The target is DNA polymerase III subunit chi from Thermithiobacillus.

Target sequence: MAEATFYQLAETLSEEGRQLQAICRVIQKVYQVTGGAGVLCASAEAARTLDDLLWTFNQGSFVPHGLAPSDEPVCLATEVQALPPRRVLVLTVPTLPDDLAGFERVVDFILPDPEAVKAARRRYRALASRGYSLTLHPLPA

Starting binder sequence: MKYPLTEEQLAILKQIPGMSEEEFQERYQLAREFNANVPGVKPTDEKIFAWFQKRLRKVFEAKQAKQQ

The predicted pose of the binder on its target:
Amino acid sequence: MAEATFYQLAETLSEEGRQLQAICRVIQKVYQVTGGAGVLCASAEAARTLDDLLWTFNQGSFVPHGLAPSDEPVCLATEVQALPPRRVLVLTVPTLPDDLAGFERVVDFILPDPEAVKAARRRYRALASRGYSLTLHPLPA
Amino acid sequence: MKYPLTEEQLAILKQIPGMSEEEFQERYQLAREFNANVPGVKPTDEKIFAWFQKRLRKVFEAKQAKQQ
Repeated sequence: MAEATFYQLAETLSEEGRQLQAICRVIQKVYQVTGGAGVLCASAEAARTLDDLLWTFNQGSFVPHGLAPSDEPVCLATEVQALPPRRVLVLTVPTLPDDLAGFERVVDFILPDPEAVKAARRRYRALASRGYSLTLHPLPA
Repeated sequence: MKYPLTEEQLAILKQIPGMSEEEFQERYQLAREFNANVPGVKPTDEKIFAWFQKRLRKVFEAKQAKQQ
């Protein structure tokens, strides 16, 4: 059974920069526990921003990553089909992609603004209808 | 556990303000330790140096943006 975890960002994480840093902490955890991840980004600009931040968000962190096409353990892309085979797909997009390409686990985020909550509920329902085992986890500041 | 720097790699490091060979070796060791127990990841020394080069480039770019 495929699994999906939704990280619910604390209401106090209202600034985009802090939201992205919290997302980087989760990506670091996924990498350290599983050895890699595919990260789906909403745009090339979003992918570049996250790519840069993964190098700088934590001075003690050395998550190896790159923009697709890349053989790095953590690979960022704007299309699922551009990601190499990885066990975990990390979603940083508002709309669930049609094809999730055989990842064992999906990681998603619920940003605190009302429109992001609505979009996350749609993704949650879509994953549930596709038979994913769903877990909700708090993500503090 | 010193990284065996080539002449080309030494030239790259000399272009980075404040980056002595000793400081590079300390940061390189930290990067190795960070990745030492990650499942299925066995980076070569060349790979770790490439990661450092990327990180230092991003840090340098961020500092230049703040000086405006």

All structures and binding outcomes here are computational estimates, and none has been measured.

Does p.Arg55Glu gain or lose affinity compared with the parent, the best binder so far? It is predicted to lose affinity. In the binder's third helix, Arg55 lies against target Trp55, Gln59 and Phe62 and hydrogen-bonds to the backbone of Gln59 and Ser61. The variant has no reliable pose, perhaps because glutamate cannot donate hydrogen bonds to backbone carbonyls.

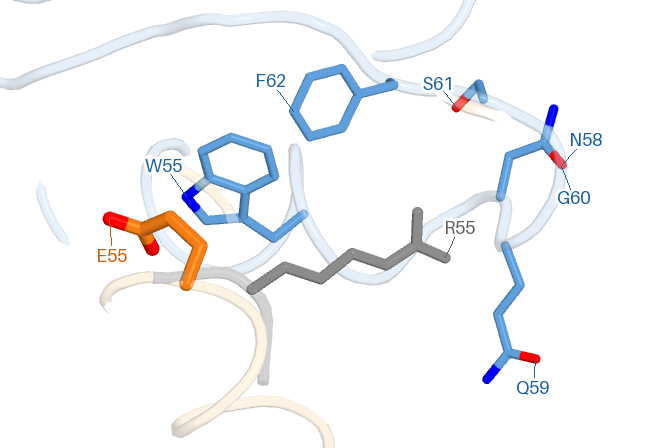
Close-up of p.Arg55Glu near target Trp55, Gln59, Ser61 and Phe62, with the old side chain gray, the new one orange and target residues blue. Only one of the repeated predictions is pictured each time, with dashes for its possible hydrogen bonds; the discussion ignores those that don't recur across predictions.

How would you describe the impact of p.Phe34Met/p.Val38Gly on binding? Strongly negative, most likely. Phe34, in the binder's second helix, nestles among target Gln28, Tyr31, Gln32, Ser61, Phe62 and Val63, while Val38 in the following loop covers target Tyr31 and Gln32. With both the ring and the valine side chain gone, no dependable pose emerges, and the blame cannot be divided.

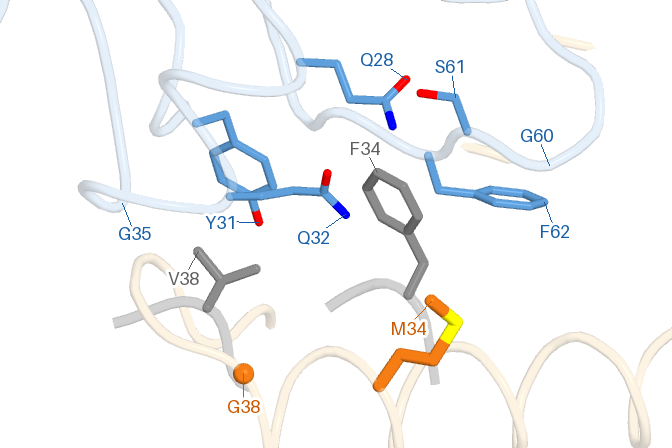
The p.Phe34Met/p.Val38Gly variant laid onto the parent's pose, beside target Gln28, Tyr31, Gln32 and Phe62.

Might p.Pro39Val be expected to bind more poorly? Yes, much poorer binding is expected. The binder's loop residue Pro39 rests on target Val33 and Thr34, whereas the variant cannot be placed with confidence. Valine is also nonpolar, so what goes missing may be proline's shape and its restraint on the backbone.

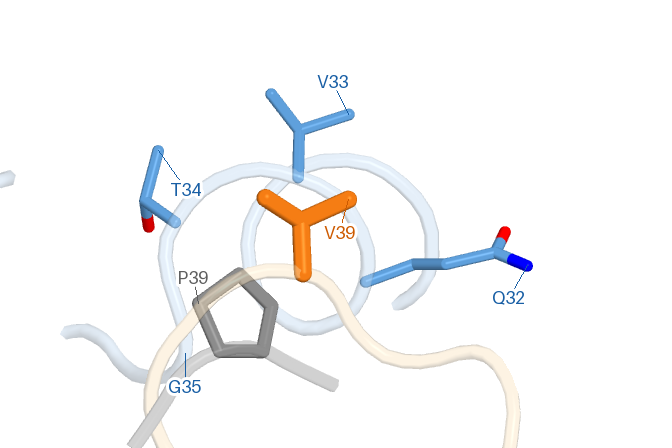
Close-up of p.Pro39Val with target Val33 and Thr34.

Would swapping the parent for p.Phe34His/p.Trp51Met improve our hit? No, a setback is predicted. Binder His34 trades phenylalanine's broad contacts for packing and a hydrogen bond at the backbone of target Gly60. In the third helix, Met51 keeps tryptophan's contacts with target Trp55 and Pro64 and adds Phe62, but loses the hydrogen bond to Glu72. Binder Lys47 also loses its salt bridge to target Asp71. New contacts from binder Ile48 and Val59 apparently fail to compensate.

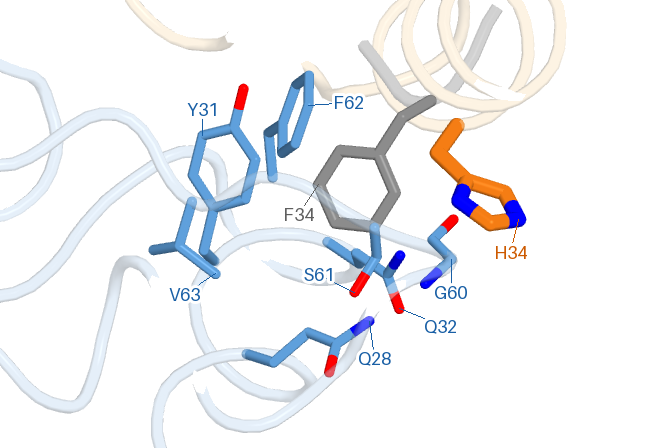
Close-up of p.Phe34His with target Tyr31, Gln32, Gly60 and Phe62.

Is affinity gained or lost with p.Phe34Tyr/p.Arg55Glu? The prediction is a loss. Of the old ring's partners, binder Tyr34 retains only target Ser61. Binder Glu55 still meets target Trp55, but its backbone partner is now Gly60, and binder Asn35 loses its hydrogen bond to target Phe62. Since glutamate is unfavorable alone, this step says little about tyrosine itself.

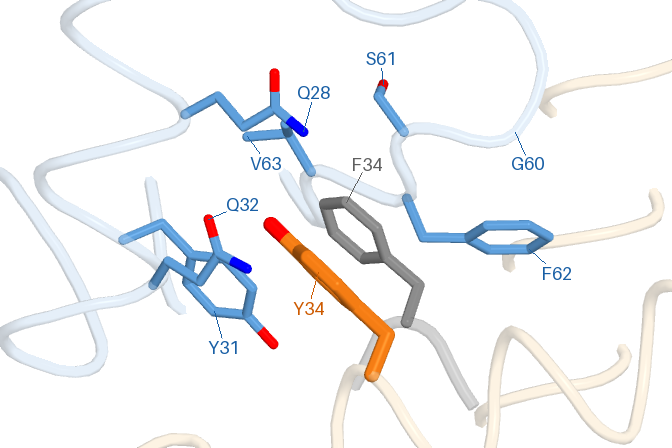
Close-up of p.Phe34Tyr with target Tyr31, Gly60, Ser61 and Phe62.

What impact does p.Asn35Leu have on binding? Probably a negative one. Asn35, in the binder's second helix, hydrogen-bonds to target Tyr31 and the backbone of Phe62. Leucine is similar in size but has no polar group to make those bonds, which may explain why this variant's pose is uncertain.

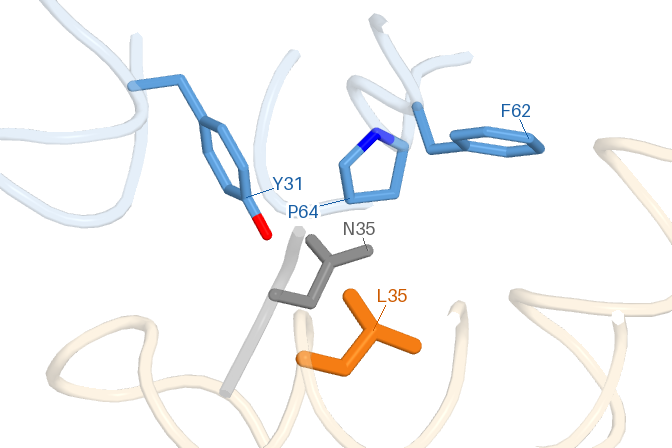
The p.Asn35Leu variant laid onto the parent's pose, beside target Tyr31, Phe62 and Pro64.

Should we expect p.Val38Tyr to bind more poorly? Yes, binding is predicted to be far weaker. Binder Val38 fits against target Tyr31 and Gln32, but tyrosine yields no convincing complex. A large ring may be too much for a spot that suits a short, branched side chain.

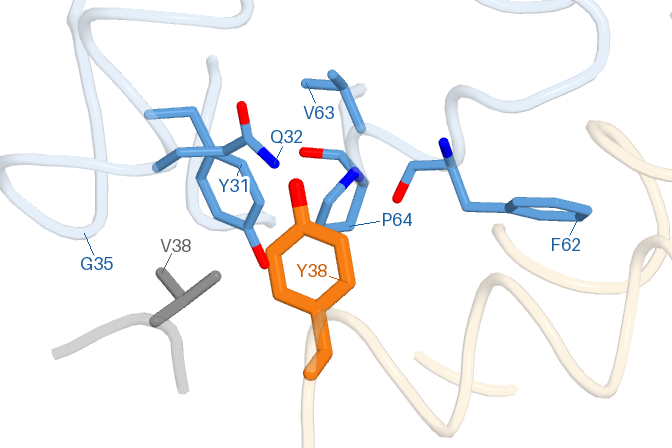
The p.Val38Tyr variant laid onto the parent's pose, beside target Tyr31, Gln32 and Gly35.

Would p.Val38Trp/p.Lys47Met make a better hit than the parent? No, the model points to a major setback. Tryptophan brings still more bulk to the binder's loop, while methionine removes the charge that pairs Lys47, in the third helix, with target Asp71 and Glu72. The pose is unreliable. Crowding would agree with the tyrosine result, though neither edit is isolated here.

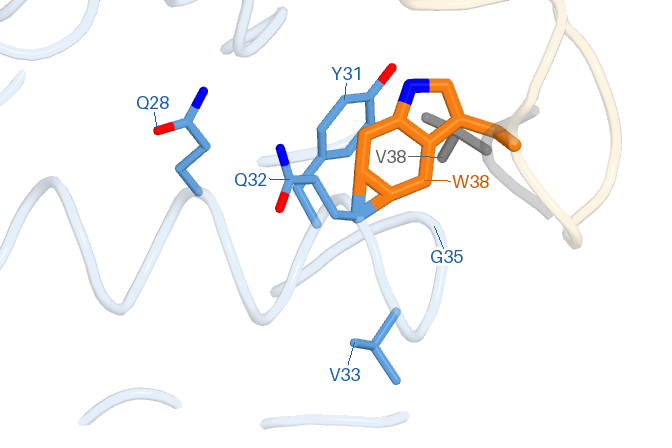
Close-up of p.Val38Trp with target Tyr31, Gln32 and Gly35.

Does p.Trp51Tyr gain or lose affinity against the parent? It loses computed affinity. Binder Trp51 lies against target Trp55, Pro64 and Glu72 and hydrogen-bonds to the last of these. Tyrosine has a different outline and holds its donor elsewhere, but without a trustworthy pose the cause remains open.

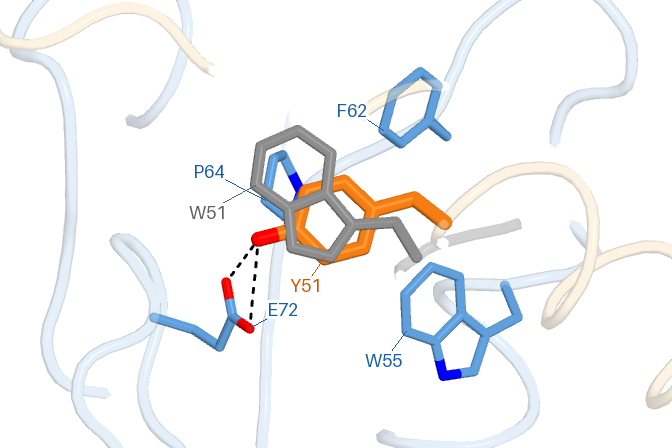
Close-up of p.Trp51Tyr with target Trp55, Pro64 and Glu72.

How would you rate the effect of p.Pro39Ile/p.Val59Thr on binding? Very negative, by prediction. The binder again gives up the proline that sits on target Val33 and Thr34, and no clear pose results. Val59, in its third helix, only grazes target Thr56, so losing proline is the likelier cause.

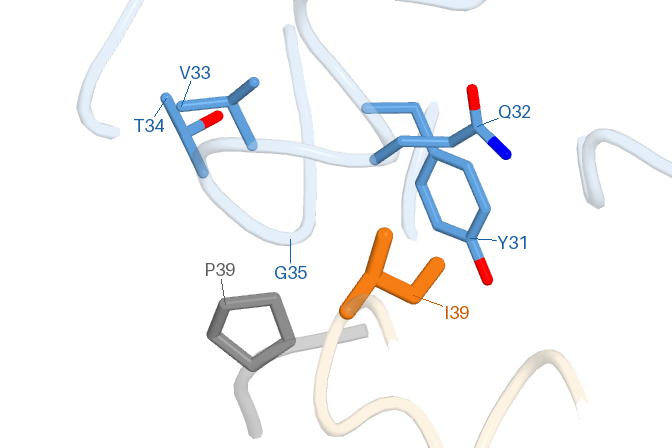
The p.Pro39Ile edit laid onto the parent's pose, beside target Val33 and Thr34.

Might p.Val38Leu bind the target more poorly? Yes, poorer binding is expected. Leucine keeps valine's contacts with target Tyr31 and Gln32, and binder Trp51 gains target Pro73. However, binder Phe34 loses touch with target Gln28, Ser61 and Phe62. Even a modest enlargement in the loop seems to unseat the nearby ring.

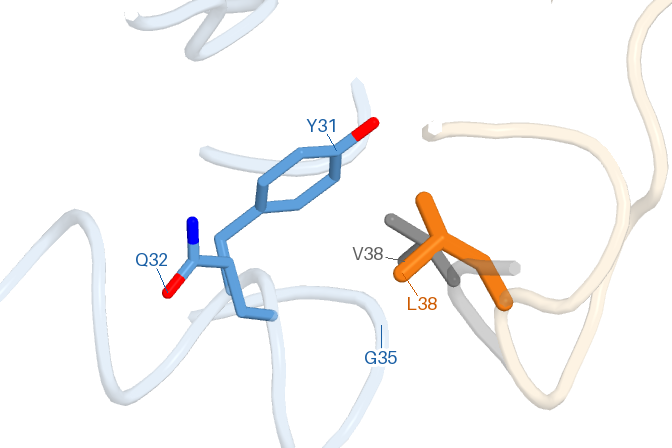
Close-up of p.Val38Leu with target Tyr31, Gln32 and Gly35.

Would replacing the parent with p.Asn37Glu be an improvement? No, it is modelled as a setback. Neither side chain has a lasting target contact at this position in the binder's loop, yet binder Asn35 loses its hydrogen bond to the target's Phe62 backbone. Direct contacts do not explain the result, and a shift in the loop is only a possibility.

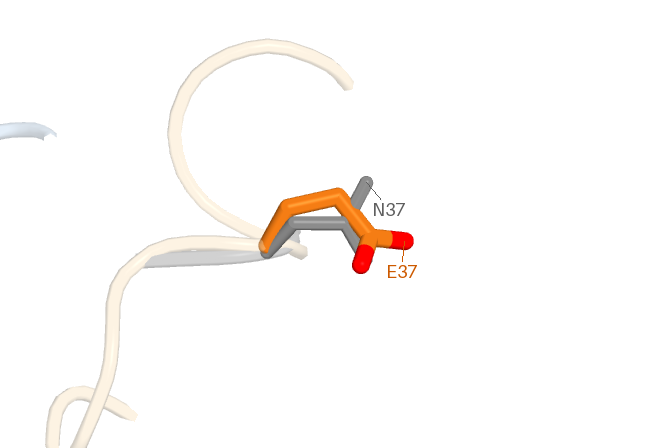
Close-up of p.Asn37Glu, with no target residue near enough to be drawn.

Does p.Trp51Leu/p.Arg55Lys gain or lose affinity? It gains a great deal of predicted affinity and becomes the parent. Binder Leu51 packs against target Trp55, Phe62 and Pro64, giving up Glu72. Binder Lys55 keeps arginine's packing partners but now hydrogen-bonds to the backbone of target Trp55, Asn58 and Ser61, an arrangement that suits a compact ammonium group. Binder Phe34 adds a backbone hydrogen bond to target Gln32. The gain comes although binder Lys47 loses its salt bridges, and it cannot be credited to either edit alone.

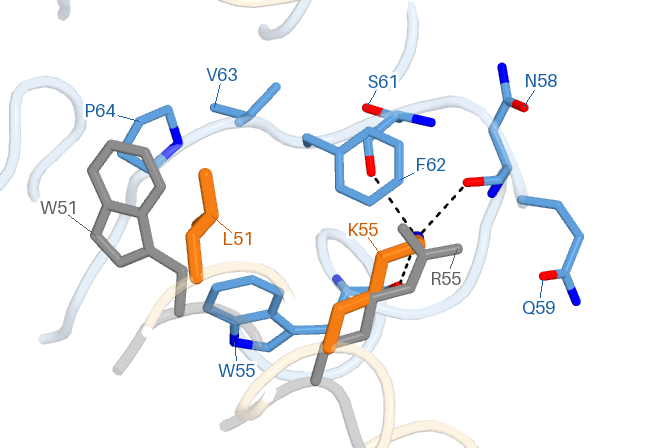
Close-up of p.Trp51Leu/p.Arg55Lys with target Trp55, Asn58, Ser61, Phe62 and Pro64.

How would you describe the impact of p.Lys55Leu? Severely negative for binding, most likely. Leucine offers nonpolar surface but none of lysine's hydrogen bonds to the backbone of target Trp55, Asn58 and Ser61, and the pose becomes doubtful. Together with the glutamate result, this suggests that binder position 55 needs a long, positively charged donor.

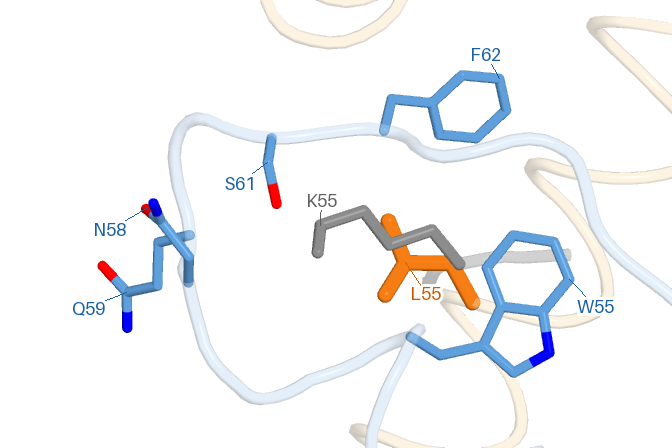
Close-up of p.Lys55Leu with target Trp55, Asn58, Gln59, Ser61 and Phe62.

Is p.Phe34Met likely to bind more poorly than the parent? Yes, far poorer binding is expected. Where binder Phe34 is well seated, methionine merely brushes target Gln28, Gln32, Gly60 and Phe62. Binder Leu30 picks up target Gly60, but a flexible chain seems a poor substitute for a broad, nonpolar ring.

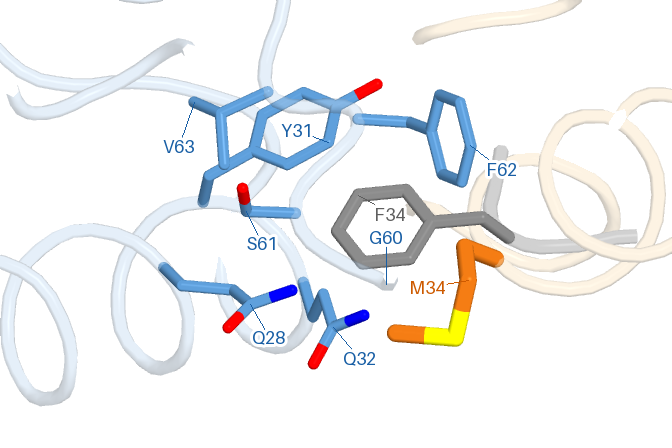
Close-up of p.Phe34Met with target Gln28, Tyr31, Gln32, Gly60 and Phe62.

Would swapping in p.Phe52Tyr improve our hit? No, it is predicted to be a lateral change, and the parent stays. In the binder's third helix, Phe52 makes only glancing contact with target Phe62. Tyrosine packs there more fully, but its hydroxyl finds no hydrogen-bond partner on the target.

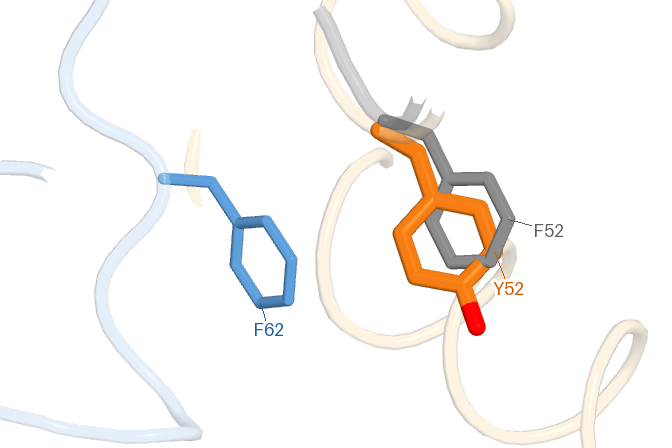
Close-up of p.Phe52Tyr with target Phe62.

Does p.Ala31Val raise or lower affinity? It sharply lowers predicted affinity. Both side chains touch target Phe62 from the binder's second helix. With valine, however, binder Phe34 loses target Val63 and its backbone bond to Gln32, and binder Asn35 loses its bond to the Phe62 backbone. The extra methyl groups may wedge the helix out of position, despite a new contact between binder Arg27 and target Gln59.

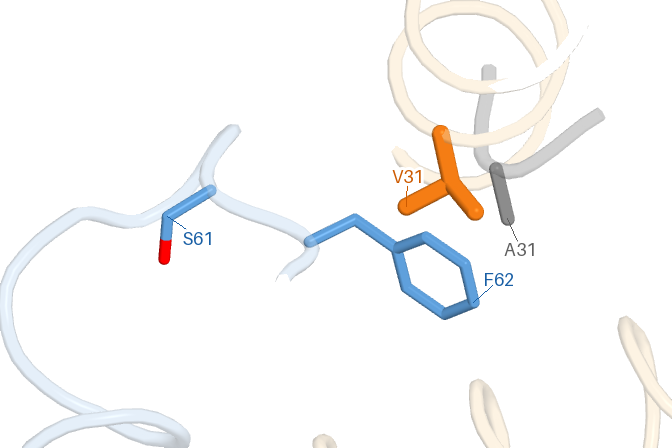
Close-up of p.Ala31Val with target Ser61 and Phe62.

What is the impact of p.Leu30Gln on binding? Strongly positive, most likely, and this variant becomes the parent. Leu30, in the binder's second helix, only skims target Phe62, whereas glutamine packs against it. Binder Phe34 loses its backbone bond to target Gln32. A polar tip may suit a partly exposed site, but these small contact changes do not fully explain so large a gain.

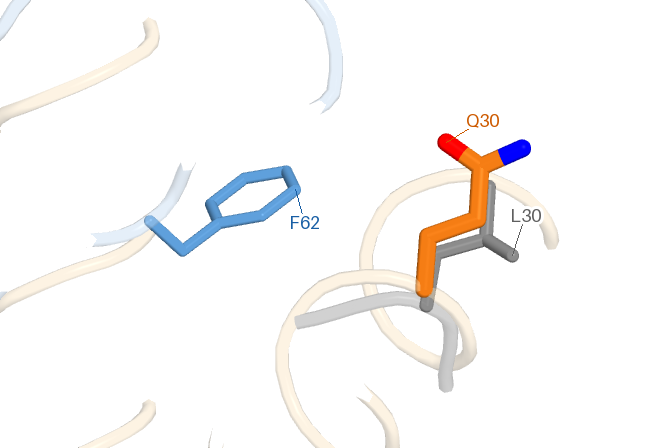
Close-up of p.Leu30Gln with target Phe62.

Might p.Lys2Asp/p.Asn35Leu bind more poorly? No, predicted binding is similar, and the parent is kept. Binder position 2, in a loop, has no persistent target contact either way. Binder Leu35 exchanges asparagine's hydrogen bonds to target Tyr31 and Phe62 for packing on Pro64, while binder Val41 and Leu51 lose some packing. Leucine was unfavorable here in the starting binder, so its cost appears to depend on the rest of the sequence.

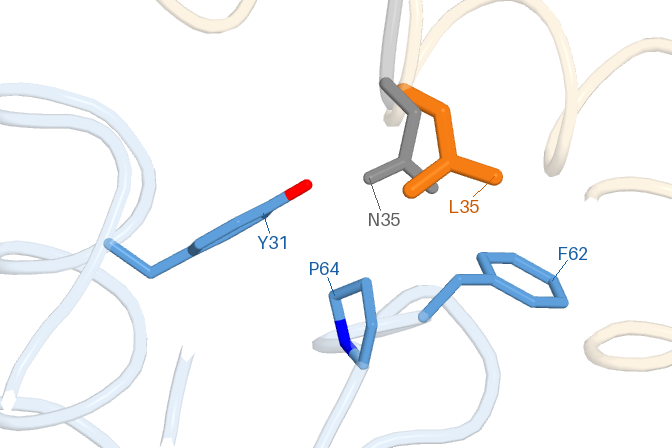
Close-up of p.Asn35Leu with target Tyr31, Phe62 and Pro64.

The best design overall is p.Leu30Gln/p.Trp51Leu/p.Arg55Lys, which has a confidently modelled interface and is predicted to bind far better than the starting binder.

Final binder sequence: MKYPLTEEQLAILKQIPGMSEEEFQERYQQAREFNANVPGVKPTDEKIFALFQKKLRKVFEAKQAKQQ

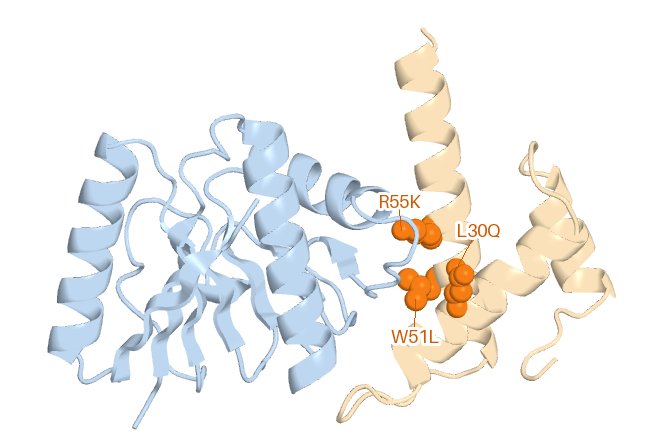
The whole final complex, with the target pale blue, the binder pale orange and the side chains that differ from the start as orange spheres.

The predictions favor a binder that closely surrounds target Phe62 and also covers target Tyr31, Gln32 and Trp55. In the binder's second helix, they favor glutamine at 30, a small alanine at 31 and phenylalanine at 34. Asparagine at 35 supplies hydrogen bonds, though it is not essential in every background. The binder's loop does best with a compact valine at 38 and proline at 39.

In the binder's third helix, the preferred pairing is nonpolar Leu51 with Lys55, which bonds to the backbone of the target's Trp55 to Ser61 stretch. Binder Lys54 and Lys58 also rest on target Trp55, and Lys58 pairs with target Asp52, although neither lysine was varied. Binder position 52 accepts phenylalanine or tyrosine, and the salt bridges from binder Lys47 appear dispensable.

The predictions argue against extra bulk at binder positions 31 and 38, replacing Phe34 or Pro39, and glutamate at 37. At binder position 55, they disfavor an acidic or purely nonpolar side chain.